# Mutating a minibinder against bacterial ferritin

The target was a bacterial ferritin, with this sequence: MAGASESYHEPIEQLSEKTRDMHRALVSVQEELEAVDWYQQRADATDDEELKGLLLHNMREEIEHACMVLEWLRRNHPDFAEQMKIYLFTEKPILEAEEEDADLSDASRSGPTKSLNKFTIGSMKGESKS

The starting design was a 64-residue minibinder: GRPLTRAELRARIHEILFDIKEAIVILKVYKRKNPGEDAEVIQEIIDILERTHRELKRIKWDLL

Folding the sequences together gives this model.
């Protein structure tokens, strides 16, 4: 990542308290994940095994912190919770989980089951509407 | 030049905080490899950096 997201894209006075809290959580996750990337790169670059071990230890702490903030997002944002339930802690292939969610949503609409072509990953959206 | 935006300042402080943490790790390794009189001086430098890191992180949280 090139850095944290831009700060606010609207005047802060126009943002709800909930939006401000979500912004802080999102920026925090970005920073934690960026540090994970930096620690891994530093660890790869050293031949000193003790230094490598300490850098990787710090990297794991950043992963822990990132996951703590992700859990806060899950608890406080229903859309995060819904998507995390679909994709996390499952053993099925990720693209099968996406296809199954799309099929269930399509089946719950009142339309017929006429097949729309599902494309490869690179063409998932708009093209399947035809 | 031009003053930094809030986002740019936060990103630079995040990078500085990371650099301080890395320096602390390097000094800890160096201290272990070089026991003796210099280890106490190295530990004092580590303590200063740890305190500086905490202060700068608090400033980032409070202001950015």
């Amino acid at each position: 990542m090139a850095g944290a997201s831009e700060s606010y894209h609207e005047p802060i006075e126009q943002l709800s308290e909930k939006t401000r809290d979500m912004h802080r959580a999102l920026v925090s996750v970005q920073e934690e994940l960026e540090a994970v990337d930096w620690y891994q790169q530093r660890a790869d670059a050293t031949d000193d095994e003790e230094l490598k071990g300490l850098l990787l230890h710090n990297m794991r702490e950043e992963i822990e912190h990132a996951c703590m903030v992700l859990e806060w997002l899950r608890r406080n944002h229903p859309d995060f919770a819904e998507q995390m339930k679909i994709y996390l802690f499952t053993e099925k292939p990720i693209l099968e989980a996406e296809e199954e969610d799309a099929d269930l949503s399509d089946a719950s609409r009142s339309g017929p089951t006429k097949s729309l072509n599902k494309f490869t990953i690179g063409s998932m959206k708009g093209e399947s509407k035809s | 030049g031009r003053p930094l935006t809030r986002a740019e300042l936060r990103a630079r402080i995040h990078e500085i905080l990371f650099d301080i943490k890395e320096a602390i790790v390097i000094l800890k390794v160096y201290k272990r490899k070089n026991p003796g009189e210099d280890a106490e001086v190295i530990q004092e430098i580590i303590d200063i950096l740890e305190r500086t890191h905490r202060e700068l992180k608090r400033i980032k949280w409070d202001l950015l």

All structures and outcomes here came from computation, and none was measured in an experiment.

The binder lay with its first helix along the target. Near one end, its A7 met target E6 and S7, and its R10 met target V27 and E31. In the middle, binder H14, E15 and F18 gathered around target W38, while binder E22 formed a salt bridge with target R42. Binder V25, I26 and V29 covered the target's leucine patch (L51, L54 and L55), and binder R32 and K33 paired with target E50 and D48. From the second helix, K60 bridged to target E31. All mutations below were in the binder.

## Trial 1

The variant with E to L at position 15 and K to R at position 60 was set against the starting design, and its predicted binding was far inferior. E15 had rested against target W38, and K60 had paired with target E31. The variant could not be placed reliably, so neither mutation could be singled out.

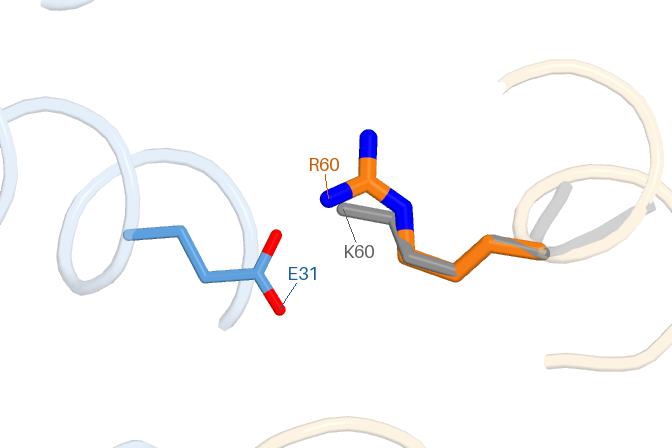
K to R at position 60 near target E31, overlaid on the earlier pose, with the old side chain gray, the new one orange and the target blue. The close-ups each come from a single predicted structure, whose polar contacts are dashed; the text counts only contacts that most of the models share.

## Trial 2

With K to I at position 21 introduced, predicted affinity fell sharply. K21 had only grazed target Y39, N58 and E61, and the variant had no dependable binding mode. Those light contacts explained little, though isoleucine may have suited the polar surroundings poorly.

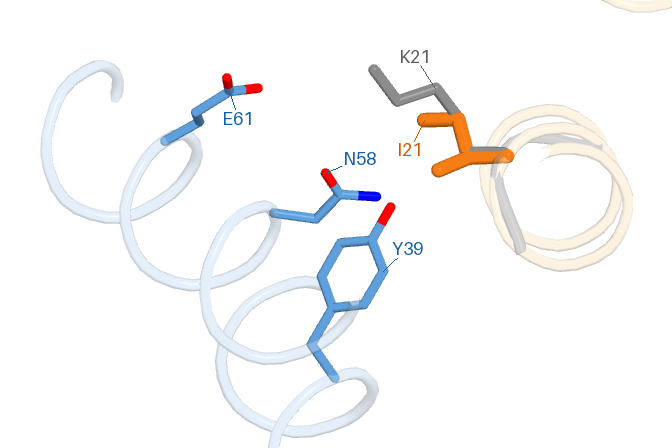
K to I at position 21, overlaid on the earlier pose, with target Y39, N58 and E61.

## Trial 3

Against the starting design, K to R at position 33 likely won on predicted binding. Lysine had bridged to target D48 alone, whereas arginine engaged both D48 and E50, probably because its broad guanidinium group could span two carboxylates. This became the best design so far.

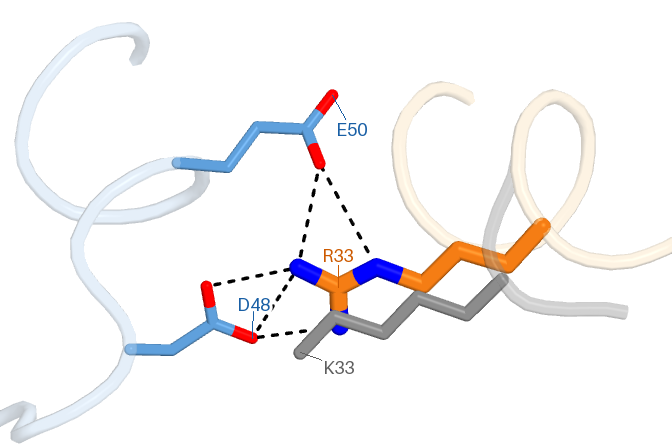
K to R at position 33, with target D48 and E50.

## Trial 4

The variant with T to S at position 5 and R to K at position 33 was inferior in modelled binding to the best design so far. Neither residue at loop position 5 kept a steady hold on the target. Lysine gave up the bridge to target E50, the likelier cause given trial 3.

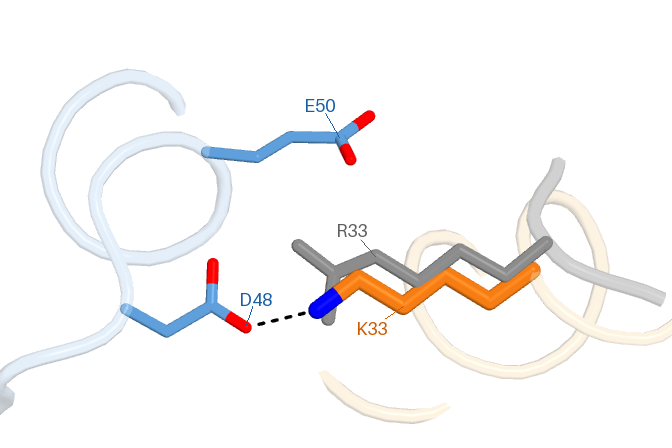
R to K at position 33, with target D48 and E50.

## Trial 5

With R to L at position 10 and E to N at position 22, computed affinity dropped steeply. The mutations removed the charges that had paired with target E31 and R42, and no trustworthy complex emerged. Their separate effects were unresolved.

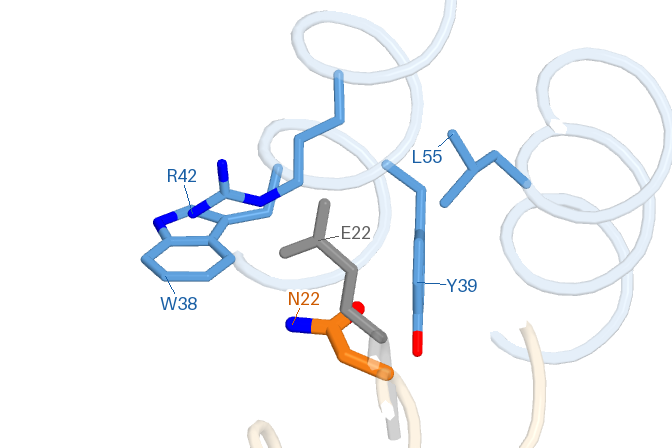
E to N at position 22, with target W38, Y39, R42 and L55.

## Trial 6

Against the best design so far, L to F at position 64 likely tied on predicted binding. The terminal leucine had made no lasting contact, and phenylalanine only brushed target Y8 and R24, apparently adding little. Leucine was retained.

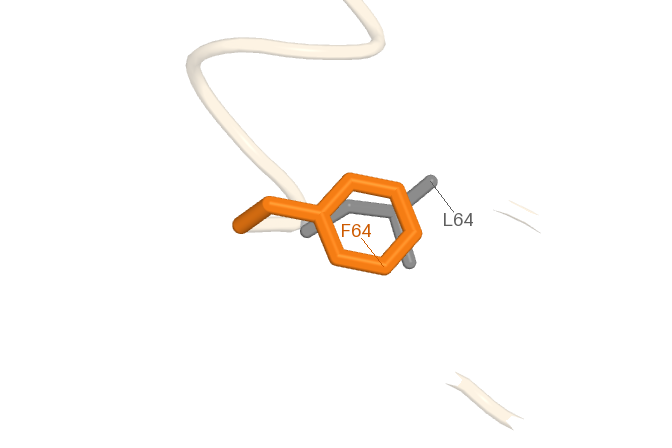
L to F at position 64, with no target residue near enough to draw.

## Trial 7

The variant with E to I at position 15 and K to M at position 21 showed far inferior predicted binding. E15 had lain against target W38, and K21 by now bridged to target E62. With both charges replaced by hydrophobic groups, the binder found no reliable placement, as in trials 1 and 2.

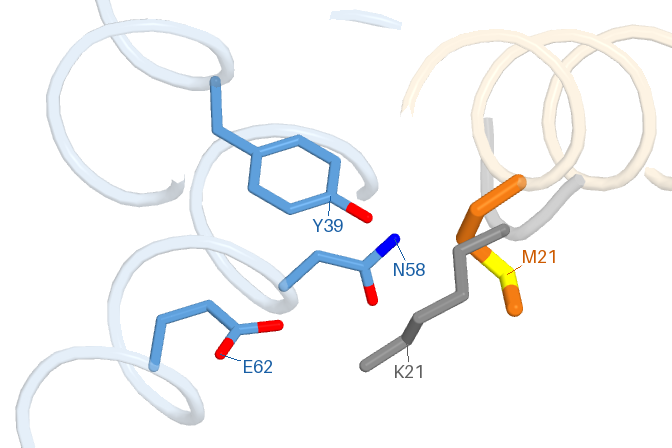
K to M at position 21, with target Y39, N58 and E62.

## Trial 8

With F to M at position 18 and I to L at position 26, expected affinity fell a long way. F18 had nestled among target W38, Y39 and R42, and I26 against target L51. The variant's position was uncertain. Both replacements remained hydrophobic, suggesting that shape mattered at one or both sites.

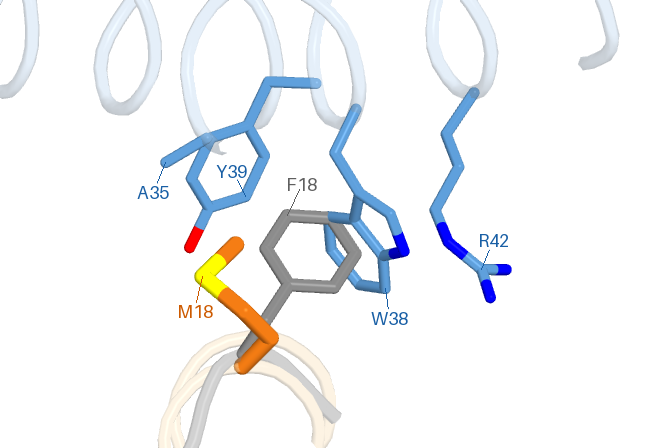
F to M at position 18, with target A35, W38, Y39 and R42.

## Trial 9

Against the best design so far, E to D at position 22 with R to Q at position 33 likely lost heavily on modelled binding. No convincing complex formed. Neutral glutamine could not replace the salt bridges to target D48 and E50, and the shorter aspartate may have fitted poorly between target R42 and L55.

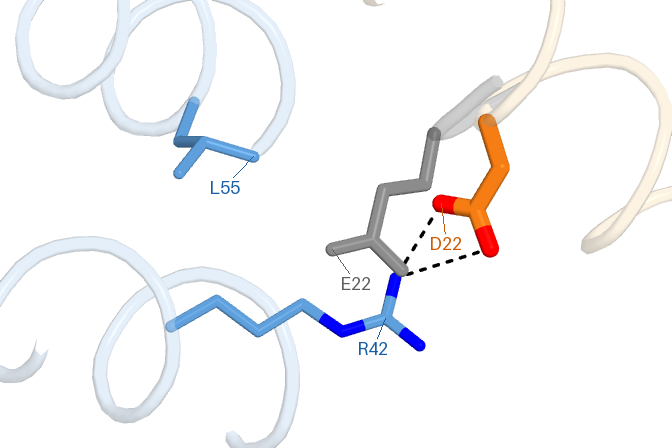
E to D at position 22, with target R42 and L55.

## Trial 10

The variant with V to L at position 29 was compared with the best design so far, and its computed binding was inferior. Leucine kept valine's contacts with target E50 and L51 and added L54, but binder I26 lost its hold on target L51. The extra bulk may have disturbed the neighboring fit.

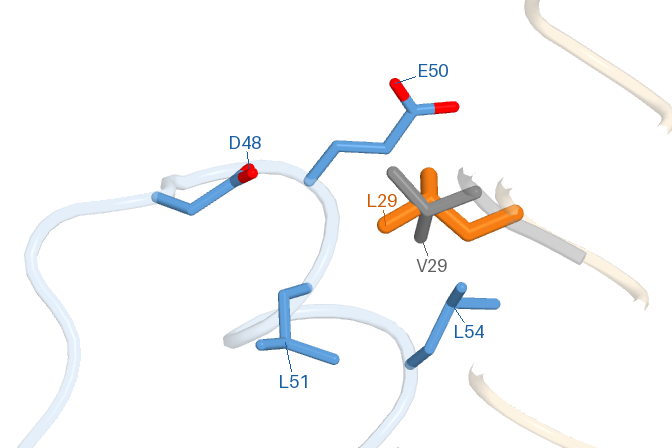
V to L at position 29, with target D48, E50, L51 and L54.

## Trial 11

With V to A at position 25 and K to H at position 60, predicted affinity rose. Valine had pressed on target L54, whereas alanine only skimmed the leucine patch. Histidine replaced the salt bridge to target E31 with a hydrogen bond.

Elsewhere, binder L64 settled onto target R24 and V27, while binder R10 left target V27 and binder K21 lost its bridge to target E62. The binder may have reseated itself, though neither mutation could be credited alone. Both were carried forward.

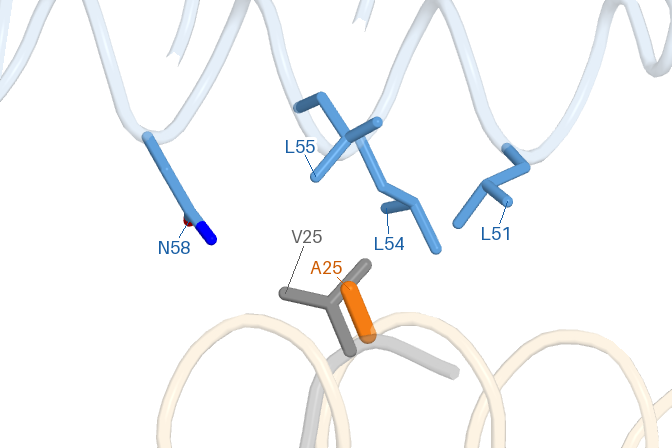
V to A at position 25, with target L51, L54, L55 and N58.

## Trial 12

Together, T to N at position 5, A to Y at position 25, V to F at position 29 and L to V at position 64 likely lost by a wide margin on predicted binding. The binder could not be positioned with confidence. Two aromatic rings may have crowded the target's leucine patch, and valine may have fallen short of target R24 and V27.

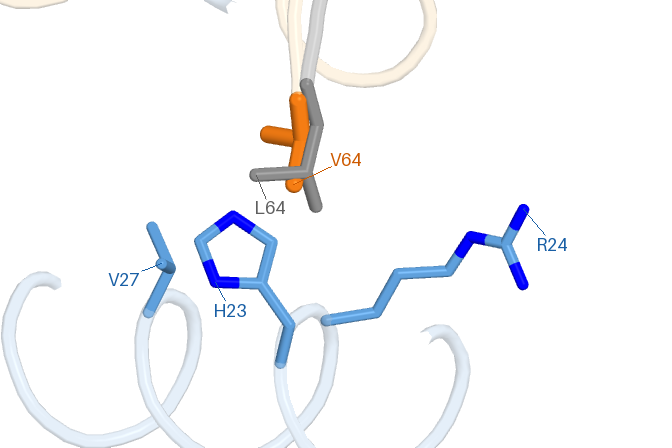
L to V at position 64, overlaid on the earlier pose, with target H23, R24 and V27.

## Trial 13

The variant with L to F at position 64 was far inferior in predicted binding to the best design so far. Phenylalanine again only brushed target Y8 and R24. Unlike in trial 6, it replaced a leucine seated on target R24 and V27, which probably explained the new cost.

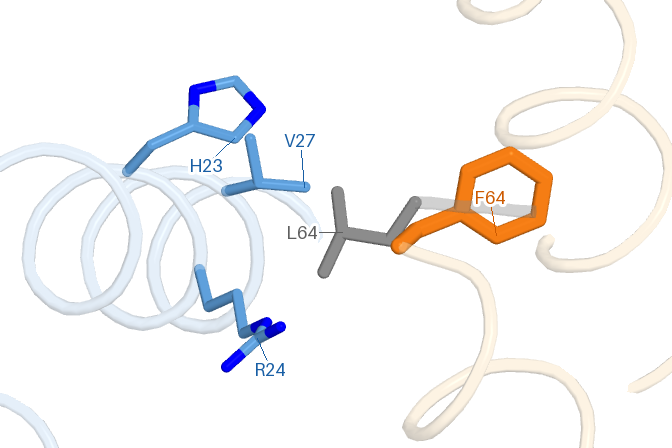
L to F at position 64, with target H23, R24 and V27.

## Trial 14

With R to A at position 6, A to S at position 7, R to H at position 32 and R to N at position 33, modelled affinity fell sharply. Binder R6 had made no steady contact, and the new serine added hydrogen bonds to the backbone of target S5 and S7. However, positions 32 and 33 lost their salt bridges to target D48 and E50, which probably outweighed that gain.

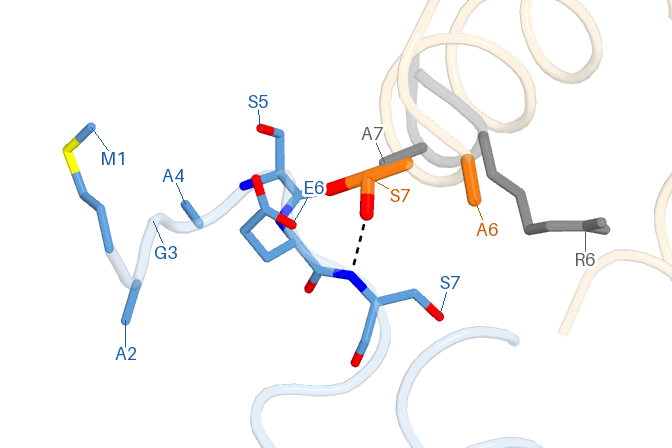
A to S at position 7 and R to A at position 6, with target M1 through S7.

## Trial 15

Against the best design so far, T to S at position 5, E to V at position 22, K to E at position 28 and L to F at position 64 together likely won on predicted binding. Binder S5 only grazed target E6, and position 28 stayed at the fringe of target L54. Valine exchanged the salt bridge with target R42 for nonpolar contact with target L55. Phenylalanine now lay against target H23, R24 and V27, so its fit seemed to depend on the rest of the binder. All four mutations were kept.

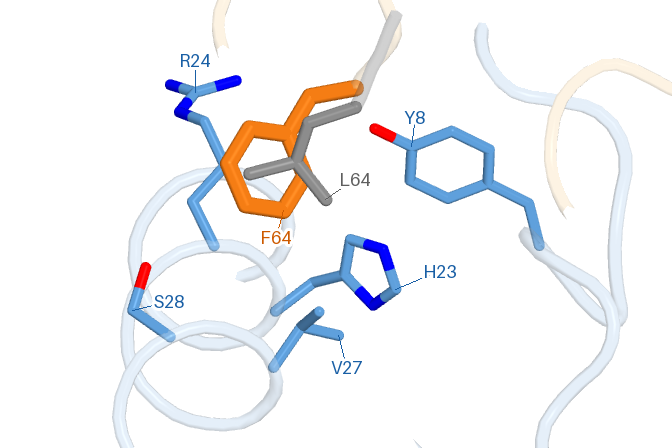
L to F at position 64, with target Y8, H23, R24, V27 and S28.

## Trial 16

The variant with V to E at position 22 showed far inferior computed binding. Glutamate regained the bridge to target R42 but gave up target L55. Binder H14, F18 and A25 also lost packing against target E34, R42 and L54, respectively. This reversal isolated the value of valine, which probably let the helix sit more snugly.

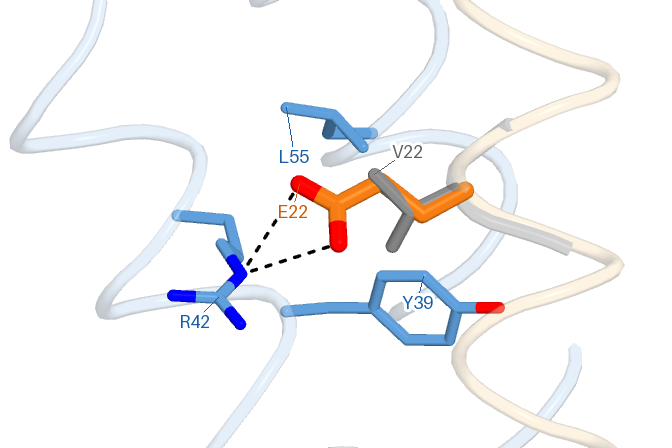
V to E at position 22, with target Y39, R42 and L55.

## Trial 17

With R to V at position 10 introduced, predicted affinity dropped greatly. Arginine had bridged to target E31, which the short, uncharged valine scarcely reached, and binder A25 lost contact with target L54. New contacts from binder V22 to target R42 and binder F64 to target Y8 evidently did not compensate.

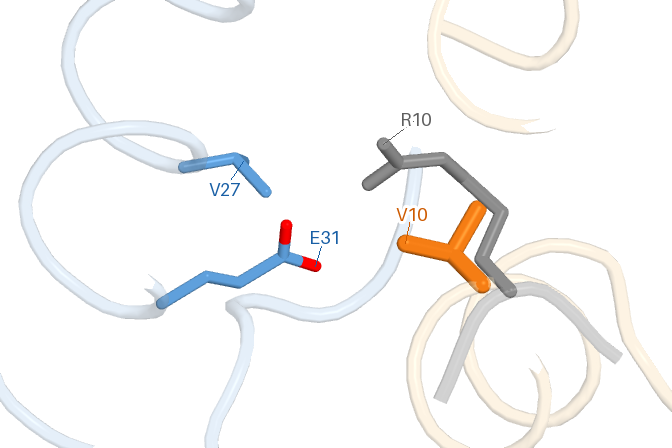
R to V at position 10, with target V27 and E31.

## The final design

The best design overall came from trial 15: GRPLSRAELRARIHEILFDIKVAIAILEVYKRRNPGEDAEVIQEIIDILERTHRELKRIHWDLF

It carried S5, V22, A25, E28, R33, H60 and F64 in place of the original residues. Its predicted binding was far better than that of the start, and its interface was modelled with confidence.

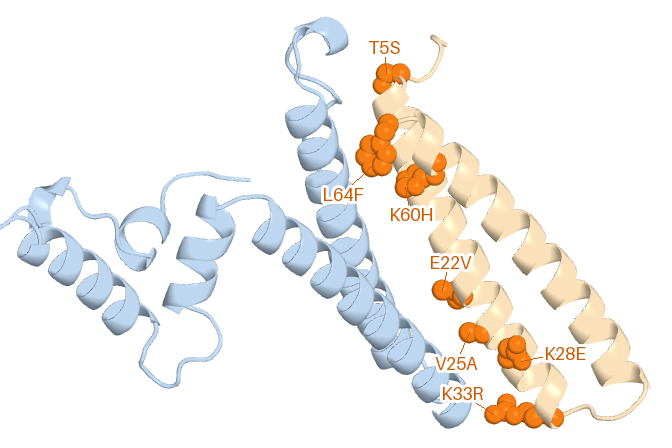
The final complex, with the target pale blue, the binder pale orange and the side chains changed from the start as orange spheres.

## What this target wants from a binder

The predictions favored a helix with a largely nonpolar center and arginines toward both ends: R10 facing target E31, and R32 and R33 facing the target's acidic D48 and E50. At position 33, arginine was preferred to lysine.

In the center, the favored design kept H14, E15 and aromatic F18 around target W38, with H14 hydrogen bonding to target E31 and E34. Position 22 did better as valine on target L55 than as glutamate, with binder D19 pairing with target R42 in the final design. Modest aliphatic side chains, A25, I26 and V29, covered the leucine patch. Binder H60, W61 and F64 added contacts along target H23 to E31, although the value of phenylalanine depended on context.

The predictions went against variants that removed the interface arginines, enlarged the residues over the leucine patch, or made positions 15 or 21 hydrophobic. Several of those mutations were tested only in combination, so their individual costs remained uncertain.